Nanobody variants against a bacterial HIT domain-containing protein

Target, a HIT domain-containing protein from Bacteria: MSDDIFSKIAQGEIEVPLVDSNEYAVAFADINPQAPVHLLVIPKKKFLNVTELAADSTYMQAVMSLAVSAASKAGLTNGYRLVFNTGQDGGQTVPYVHCHVLGGRSLTWPPG

Starting nanobody, numbered sequentially along the chain: DVQLVESGGGLVQPGGSLRLSCAASGFLGNIILMGWFRQAPGKEREFIGAINVKNGLLYYAVSEKGRFTISRDNSKNTLYLQMNSLRPEDTAVYYCAASLSKVLSFQVPAFNYWGQGTLVTVSS

This is the structural model for those sequences.
Amino acid sequence: MSDDIFSKIAQGEIEVPLVDSNEYAVAFADINPQAPVHLLVIPKKKFLNVTELAADSTYMQAVMSLAVSAASKAGLTNGYRLVFNTGQDGGQTVPYVHCHVLGGRSLTWPPG
Amino acid sequence: DVQLVESGGGLVQPGGSLRLSCAASGFLGNIILMGWFRQAPGKEREFIGAINVKNGLLYYAVSEKGRFTISRDNSKNTLYLQMNSLRPEDTAVYYCAASLSKVLSFQVPAFNYWGQGTLVTVSS
């Protein structure tokens, strides 16, 4: 559980370049971006998925506000998409909640 | 088909410095990460740091913060590890590794290619 990469980033075991941070969350670039801007926002405390995160008003607010702030800093004035991949059908591959910030191009429908 | 060859290992006194090289050859176009690991006797292979070869972003294990620096010479497809202020506990076989993974991970199974390793011994 604590061996996942986002736990190591949150606990300070792995240093990554941060795009932005606040008291409870950090934002950094996705290693393999799927859009001209592709950021990941994670809480500094481990939650497995958005279901767990949503039960904690402090960390949920911090993740969402940082995602919005990071999108603004990246110049996404014409819009962006925030995605929480959740569970197997949602394509979650890391057991630590993370919000994708996607933008910098027209995003299409359907989302998946 | 990627080959990684480390060089530069050897015996060094505590407090000394050493620069390791990793020459990469073969079909490199799909590589996303190149990095360094080490394995001390009786220990598991430990992540040191990596570079995203597409954008140059650097990742480090914080335990080695400030002493080890990764750099890359794109014209020679060579990855470097500069190690300063070496201690006896840095004695290990140092491995160069490369990953095709599109999901960030620094665990051993996430790396598809490995060099043979180069031994670094820190001893007076």

All structures and binding effects described here were computed, and none should be taken as an experimental measurement.

Variant 1. The starting design was the first template and received p.Tyr59His/p.Gln107Lys. Binder Tyr59 in CDR2 had rested against target Val16, while Gln107 in CDR3 had only grazed target Asp3. The variant was predicted to bind much more weakly, and the template stayed. No reliable complex emerged, so a loss of nonpolar packing at 59 could not be told apart from an effect of the positive charge at 107.

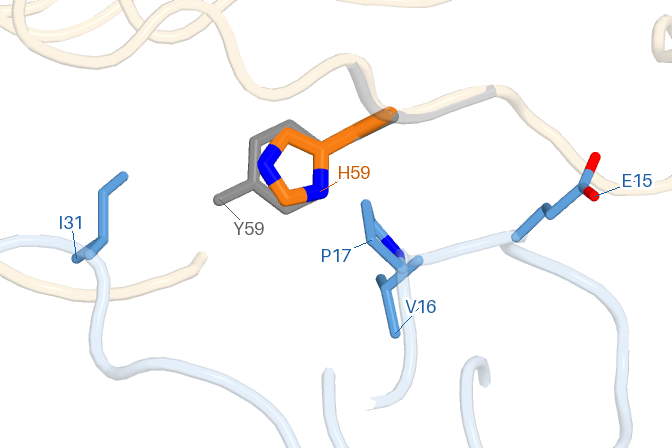
The p.Tyr59His change overlaid on the template's pose near target Glu15, Val16, Pro17 and Ile31, with the old side chain gray, the new one orange and target residues blue. The close-ups each come from a single predicted structure, whose polar contacts are dashed; the text counts only contacts that most of the models share.

Variant 2. The single change p.Lys102Val replaced a CDR3 lysine that lay against target Asn32. Computed binding went down sharply, and lysine was retained. The nanobody could not be placed with confidence. A short, branched valine probably lacked the reach and polar tip that suited lysine to this target loop.

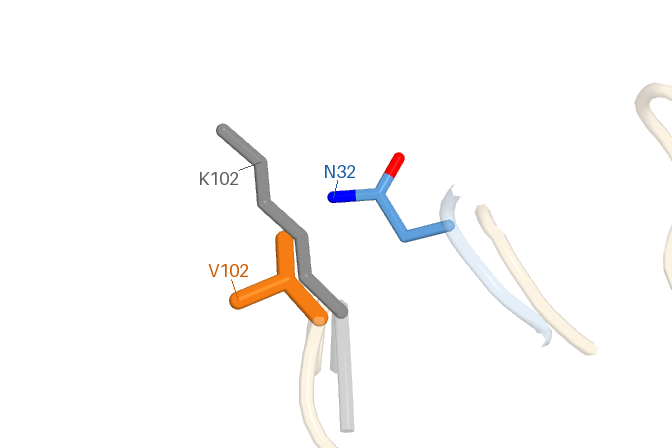
The p.Lys102Val change beside target Asn32.

Variant 3. In p.Ile32Leu/p.Leu33Asp/p.Tyr59Val, both original CDR1 residues had contacted target Ile31, and binder Tyr59 had covered target Val16. This was a far poorer predicted binder and was dropped. With no dependable pose, the cause stayed open, although a carboxylate beside a hydrophobic isoleucine and the removal of an aromatic ring were both plausible costs.

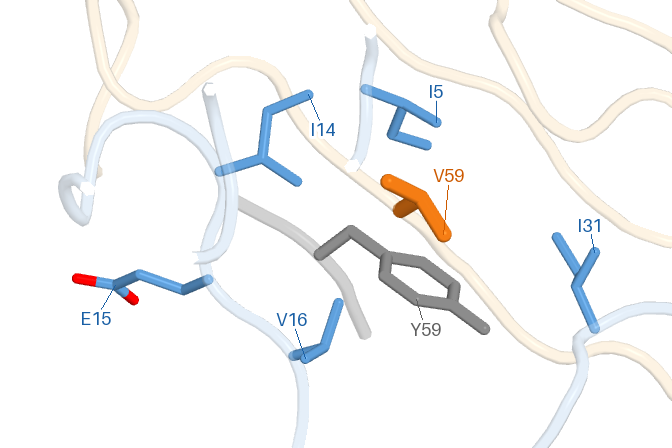
The p.Tyr59Val change with target Ile5, Ile14, Glu15, Val16 and Ile31.

Variant 4. Adjacent CDR3 residues changed in p.Ser105Asp/p.Phe106Leu. Ser105 had made no consistent contact, and Phe106 had leaned on target Ile5 and Ile14. The pair ranked higher and became the template. Asp105 found no steady partner either, while Leu106 kept both isoleucine contacts. A smaller aliphatic side chain may have fitted better between the target's helix and loop, but the two changes were not separated.

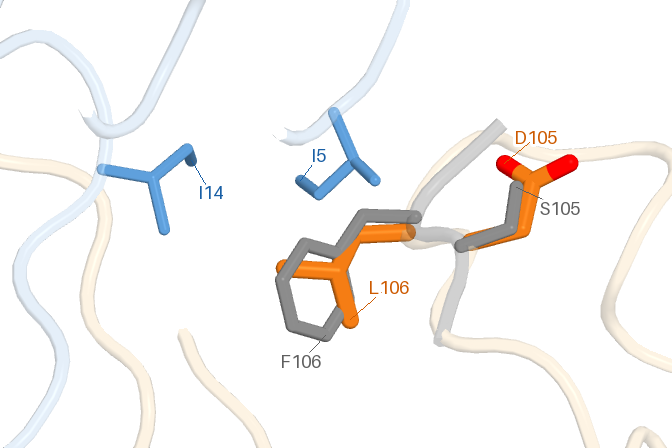
The p.Ser105Asp/p.Phe106Leu changes with target Ile5 and Ile14.

Variant 5. Next came p.Val103Asp, at a CDR3 valine that had brushed target Ile31, Thr93 and Val94. The change was expected to hurt and was not kept. Asp103 did form a hydrogen bond to target Thr93, but that may not have repaid the cost of stripping water from a charge in partly nonpolar surroundings.

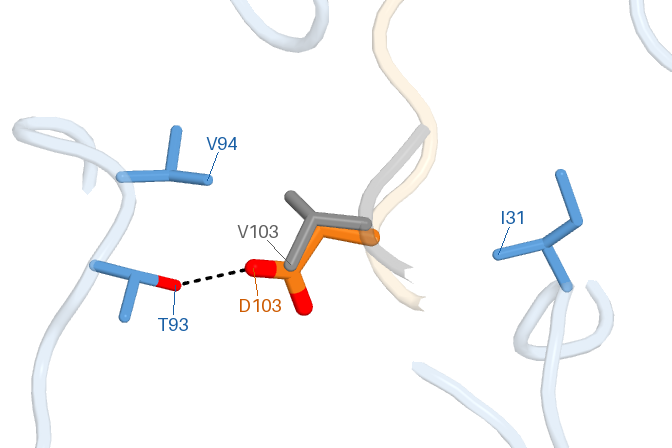
The p.Val103Asp change with target Ile31, Thr93 and Val94.

Variant 6. The CDR2 change p.Asn52Phe replaced an asparagine that hydrogen-bonded to the backbone of target Ile31. It ranked far lower than the template and was set aside. No trustworthy binding arrangement was found. Phenylalanine has no side-chain group to make that bond, and its ring may also have crowded the target loop.

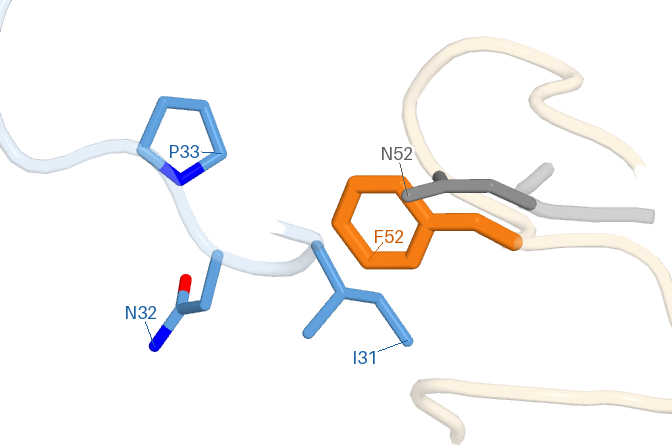
The p.Asn52Phe change with target Ile31, Asn32 and Pro33.

Variant 7. The same asparagine, partner to the target Ile31 backbone, changed in p.Asn52Arg. Computed binding went down, so Asn52 stayed. Arg52 preserved the hydrogen bond and added packing against target Ile31, so the contacts did not explain the decline. Restraining a long, charged side chain where a short, neutral one sufficed was one possible cost.

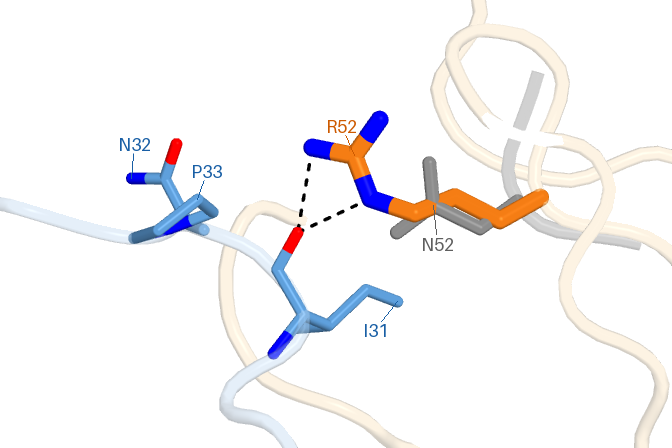
The p.Asn52Arg change with target Ile31, Asn32 and Pro33.

Variant 8. With p.Leu106Ile, the leucine touching target Ile5 and Ile14 was exchanged for its isomer. The variant was predicted to bind more tightly and became the template. Ile106 held both contacts and also reached target Lys8. Since size and hydrophobicity hardly differed, the gain probably came from shape, with branching nearer the backbone suiting this face of the target helix.

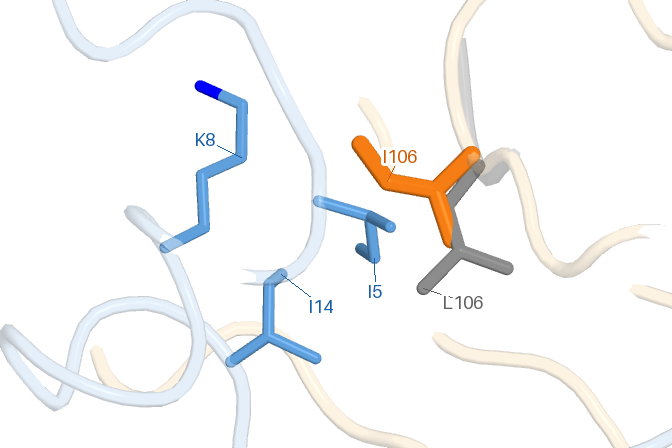
The p.Leu106Ile change with target Ile5, Lys8 and Ile14.

Variant 9. The combination p.Leu33Met/p.Lys102Gln/p.Ile106Met altered the binder's contacts with target Ile31, with target Asn32 and with the target patch of Ile5, Lys8 and Ile14, respectively. A much poorer predicted binder resulted, leaving the template in place. Its position on the target was uncertain. Flexible methionines may have packed less snugly than the branched residues, and Lys102 had already been sensitive to replacement in variant 2.

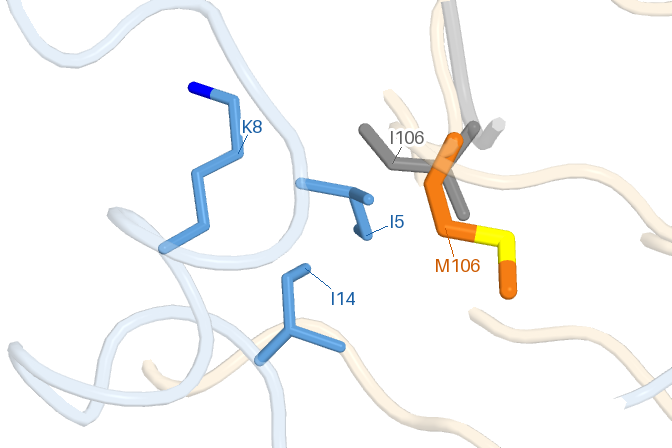
The p.Ile106Met change overlaid on the template's pose, with target Ile5, Lys8 and Ile14.

Variant 10. The change p.Gln107Asp put an acid where glutamine had made only glancing contact with target Asp3. Computed binding went up, and the change entered the template. Asp107 formed a salt bridge with target Lys8. A negative charge probably suited the neighborhood of this lysine, a reading compatible with variant 1, which had included the opposite charge here.

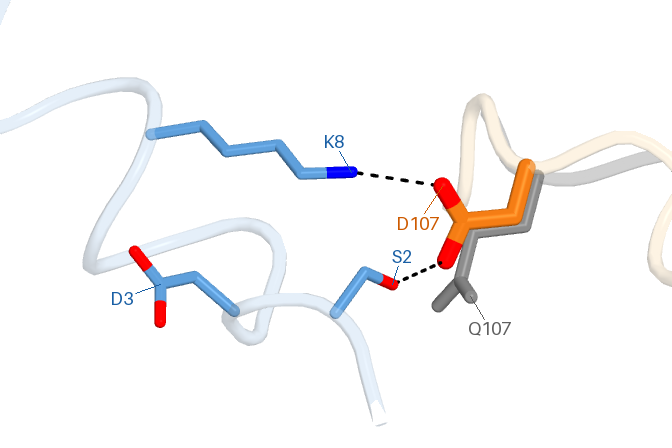
The p.Gln107Asp change with target Ser2, Asp3 and Lys8.

Variant 11. In p.Val103Trp, a large aromatic residue replaced the valine that skimmed target Ile31, Thr93 and Val94. The variant ranked lower and was discarded. Trp103 touched target Ile31 and Thr93 only lightly and no longer met Val94. The ring apparently found no pocket, adding bulk without useful packing.

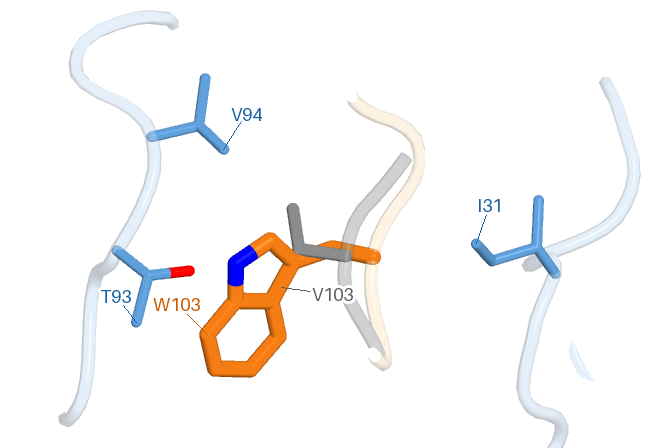
The p.Val103Trp change with target Ile31, Thr93 and Val94.

Variant 12. The pair p.Val103His/p.Ile106Phe changed that same lightly engaged valine, along with the isoleucine seated against target Ile5, Lys8 and Ile14. Together they were expected to hurt, and neither was kept. His103 merely grazed target Ile31 and Thr93, Phe106 met the two isoleucines but not target Lys8, and binder Ile32 lost a contact with target Asn32. Either change could have contributed, given the earlier variants at both positions.

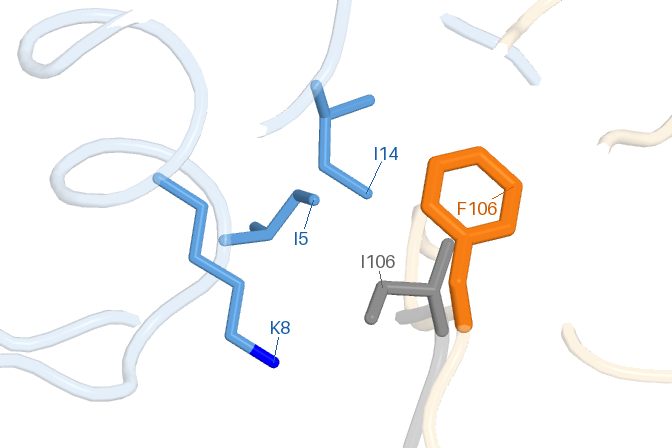
The p.Ile106Phe change with target Ile5, Lys8 and Ile14.

Variant 13. Binder Ile106, still against target Ile5, Lys8 and Ile14, was changed alone in p.Ile106Tyr. This variant was predicted to bind far more weakly, and isoleucine remained. There was no reliable pose to inspect. A rigid ring with a polar hydroxyl was probably a poor match for a patch that had favored compact aliphatic side chains.

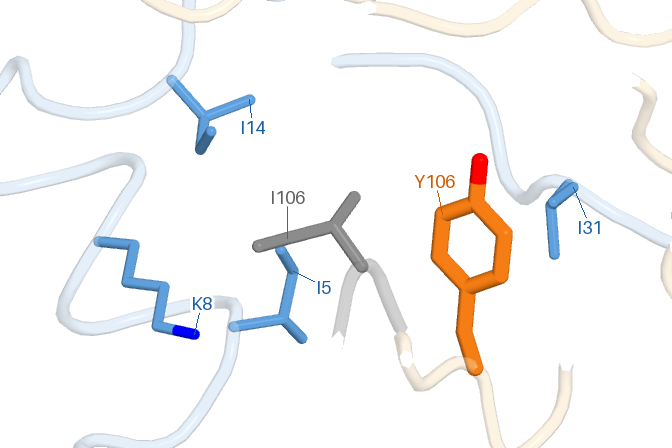
The p.Ile106Tyr change overlaid on the template's pose, with target Ile5, Lys8, Ile14 and Ile31.

Variant 14. In CDR2, p.Leu57Phe enlarged a residue that sat on target Pro17. It gave a poorer predicted binder and was not carried forward. Phe57 kept the proline contact and reached target Ala29, but the binder's framework Lys65 lost its packing and salt bridge with target Glu15. The ring may have gained local contact at the expense of the fit nearby.

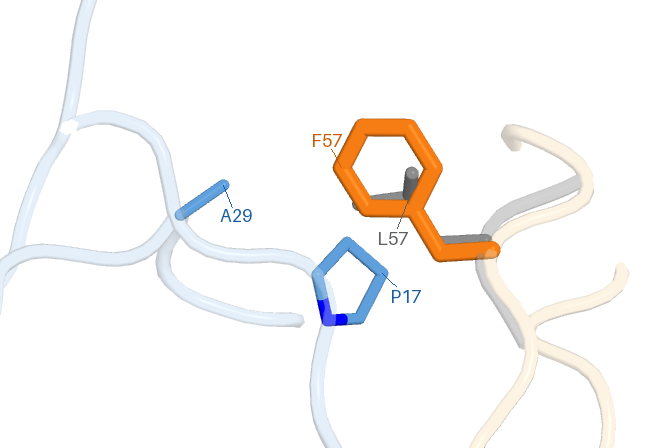
The p.Leu57Phe change with target Pro17 and Ala29.

Variant 15. The changes were p.Asn52Asp/p.Leu57Asp/p.Leu104Tyr. Binder Asn52 had bonded to the target Ile31 backbone, Leu57 had covered target Pro17, and Leu104 in CDR3 had lain against target Ile5 and Ile31. Computed binding fell steeply, and the template stood. The complex could not be modelled confidently. Acids facing a backbone segment and a nonpolar proline seemed likely liabilities, while the tyrosine's own effect was unknown.

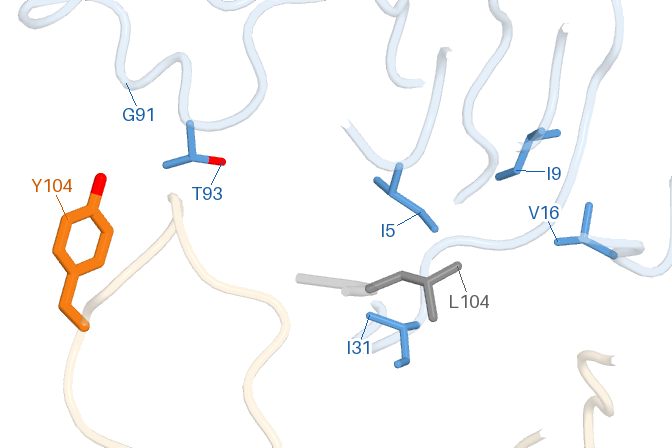
The p.Leu104Tyr change overlaid on the template's pose, with target Ile5, Ile9, Val16, Ile31, Gly91 and Thr93.

Variant 16. In p.Leu57Ile/p.Tyr59Asn/p.Leu104His, the outgoing Leu57 had touched target Pro17, Tyr59 target Val16 and Pro17, and Leu104 target Ile5 and Ile31. The set ranked far lower and was dropped. No convincing pose was obtained. Polar replacements at 59 and 104 plausibly weakened hydrophobic packing, though no single change could be blamed.

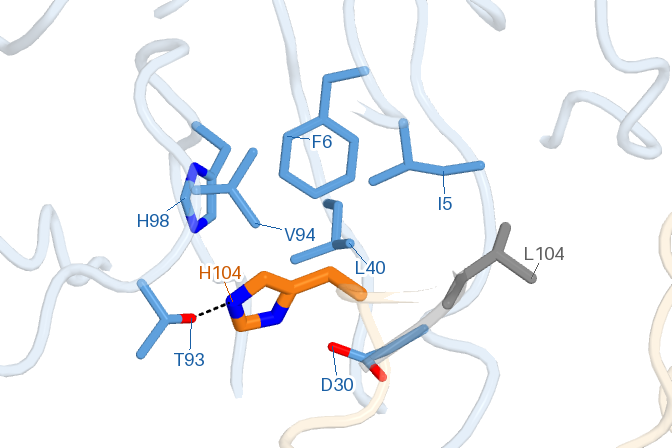
The p.Leu104His change with target Ile5, Phe6, Asp30, Leu40, Thr93, Val94 and His98.

Variant 17. The set p.Ile31Val/p.Leu104Trp/p.Ile106Leu spanned CDR1 and CDR3. The binder's own Ile31 had lacked a steady contact, Leu104 had met target Ile5 and Ile31, and Ile106 had met target Ile5, Lys8 and Ile14. This was a better predicted binder and became the template. Trp104 nestled among target Ile5, Phe6, Ile9, Val16, Phe28 and Ile31 and hydrogen-bonded to the backbone of target Ala29. Binder Val103 also settled against target Thr93. Meanwhile, binder Val31 stayed unengaged, Leu106 retained only target Ile5, and Ile32 lost target Ile31 and Asn32. An indole filling a hydrophobic pocket while satisfying its NH group was the likeliest source of the gain, but it was not tested alone.

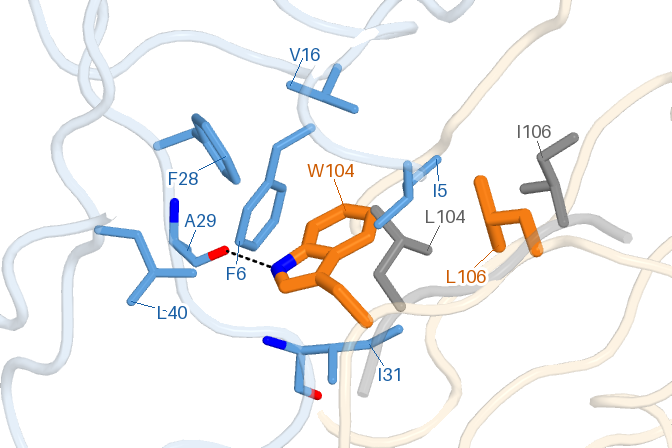
The p.Leu104Trp/p.Ile106Leu changes with target Ile5, Phe6, Val16, Phe28, Ala29, Ile31 and Leu40.

Variant 18. The change p.Leu33Pro replaced the CDR1 leucine resting on target Ile31. Predicted binding was much weaker, and leucine was kept. Pro33 touched target Ile31 and Asn32, but the nanobody moved on the target. Binder Glu44 gained a hydrogen bond to the target Met1 backbone, Leu57 reached target Ala29, and Tyr59 traded target Pro17 for Ile5. Binder Lys102 and Val103 lost target Asn32 and Thr93, respectively. Proline restricts the backbone and lacks an amide hydrogen, so it may have disturbed the support for the binding loops.

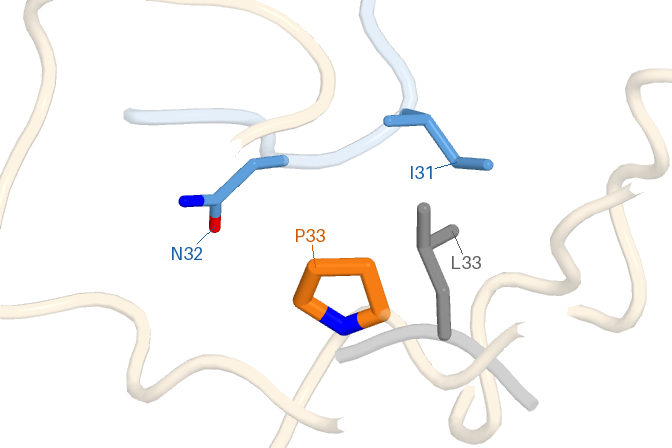
The p.Leu33Pro change with target Ile31 and Asn32.

Variant 19. With p.Asp105Gln, a neutral amide replaced a CDR3 acid that just brushed target Ile5. Computed binding was essentially unchanged, and the template was retained. Gln105 touched that isoleucine just as lightly, suggesting a tolerant position. The salt bridge from binder Asp107 to target Lys8 disappeared, so that particular pairing seemed dispensable in this background.

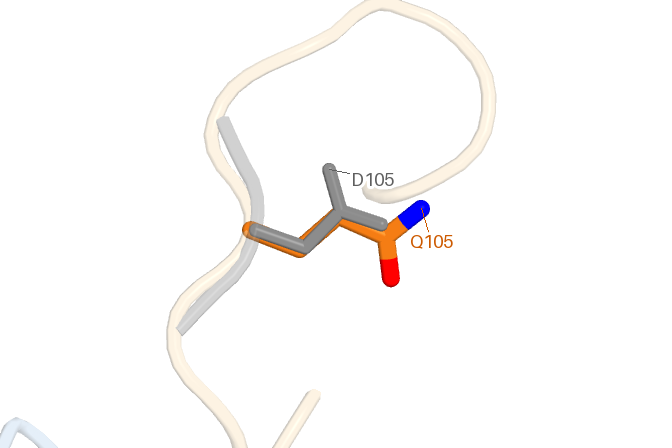
The p.Asp105Gln change, with no target residue near enough to be drawn.

The best design overall was variant 17, which ranked far higher than the start and had a confidently predicted interface. Its net changes were p.Ile31Val/p.Leu104Trp/p.Ser105Asp/p.Phe106Leu/p.Gln107Asp.

Final nanobody: DVQLVESGGGLVQPGGSLRLSCAASGFLGNVILMGWFRQAPGKEREFIGAINVKNGLLYYAVSEKGRFTISRDNSKNTLYLQMNSLRPEDTAVYYCAASLSKVWDLDVPAFNYWGQGTLVTVSS

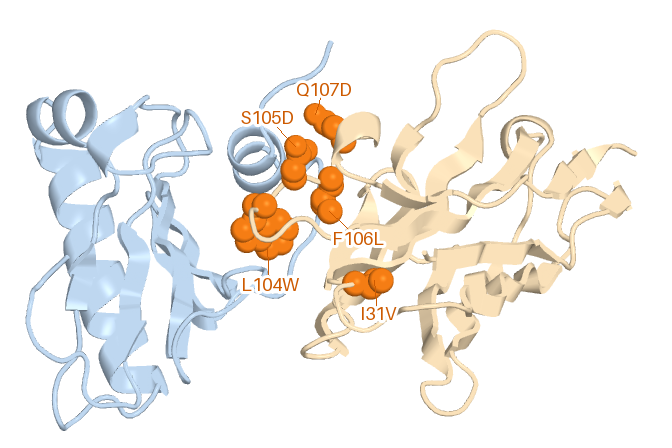
The whole final complex, with the target pale blue, the binder pale orange and side chains that differ from the start as orange spheres.

The predictions favored a binder that filled the hydrophobic pocket lined by target Ile5, Phe6, Ile9, Val16, Phe28 and Ile31. Tryptophan at binder position 104 did so and added a hydrogen bond to the target backbone. Tyrosine and histidine appeared there only in low-ranking combinations and could not be judged alone. Position 106 favored a branched aliphatic residue over a ring, with isoleucine ahead of leucine when compared beside Leu104. Aspartate suited 107, near target Lys8, lysine suited 102, and valine outranked the charged or bulky alternatives at 103. Position 105 accepted aspartate or glutamine.

Around that center, the preferred designs kept binder Leu33 on target Ile31, the small, neutral Asn52 bonded to that residue's backbone, and Leu57 and Tyr59 over the nonpolar target stretch of Val16 and Pro17. The binder's framework, never varied, held target Glu13 to Glu15 through Phe47 packing, backbone hydrogen bonds from Tyr60 and Val62, and the Lys65 salt bridge.

The predictions disfavored proline at binder position 33, bulky replacements at 52, 57 and 103, valine at 102, tyrosine at 106, and combinations that put polar or charged groups on hydrophobic contacts. An added contact was not enough by itself, since several variants gained one and still ranked lower.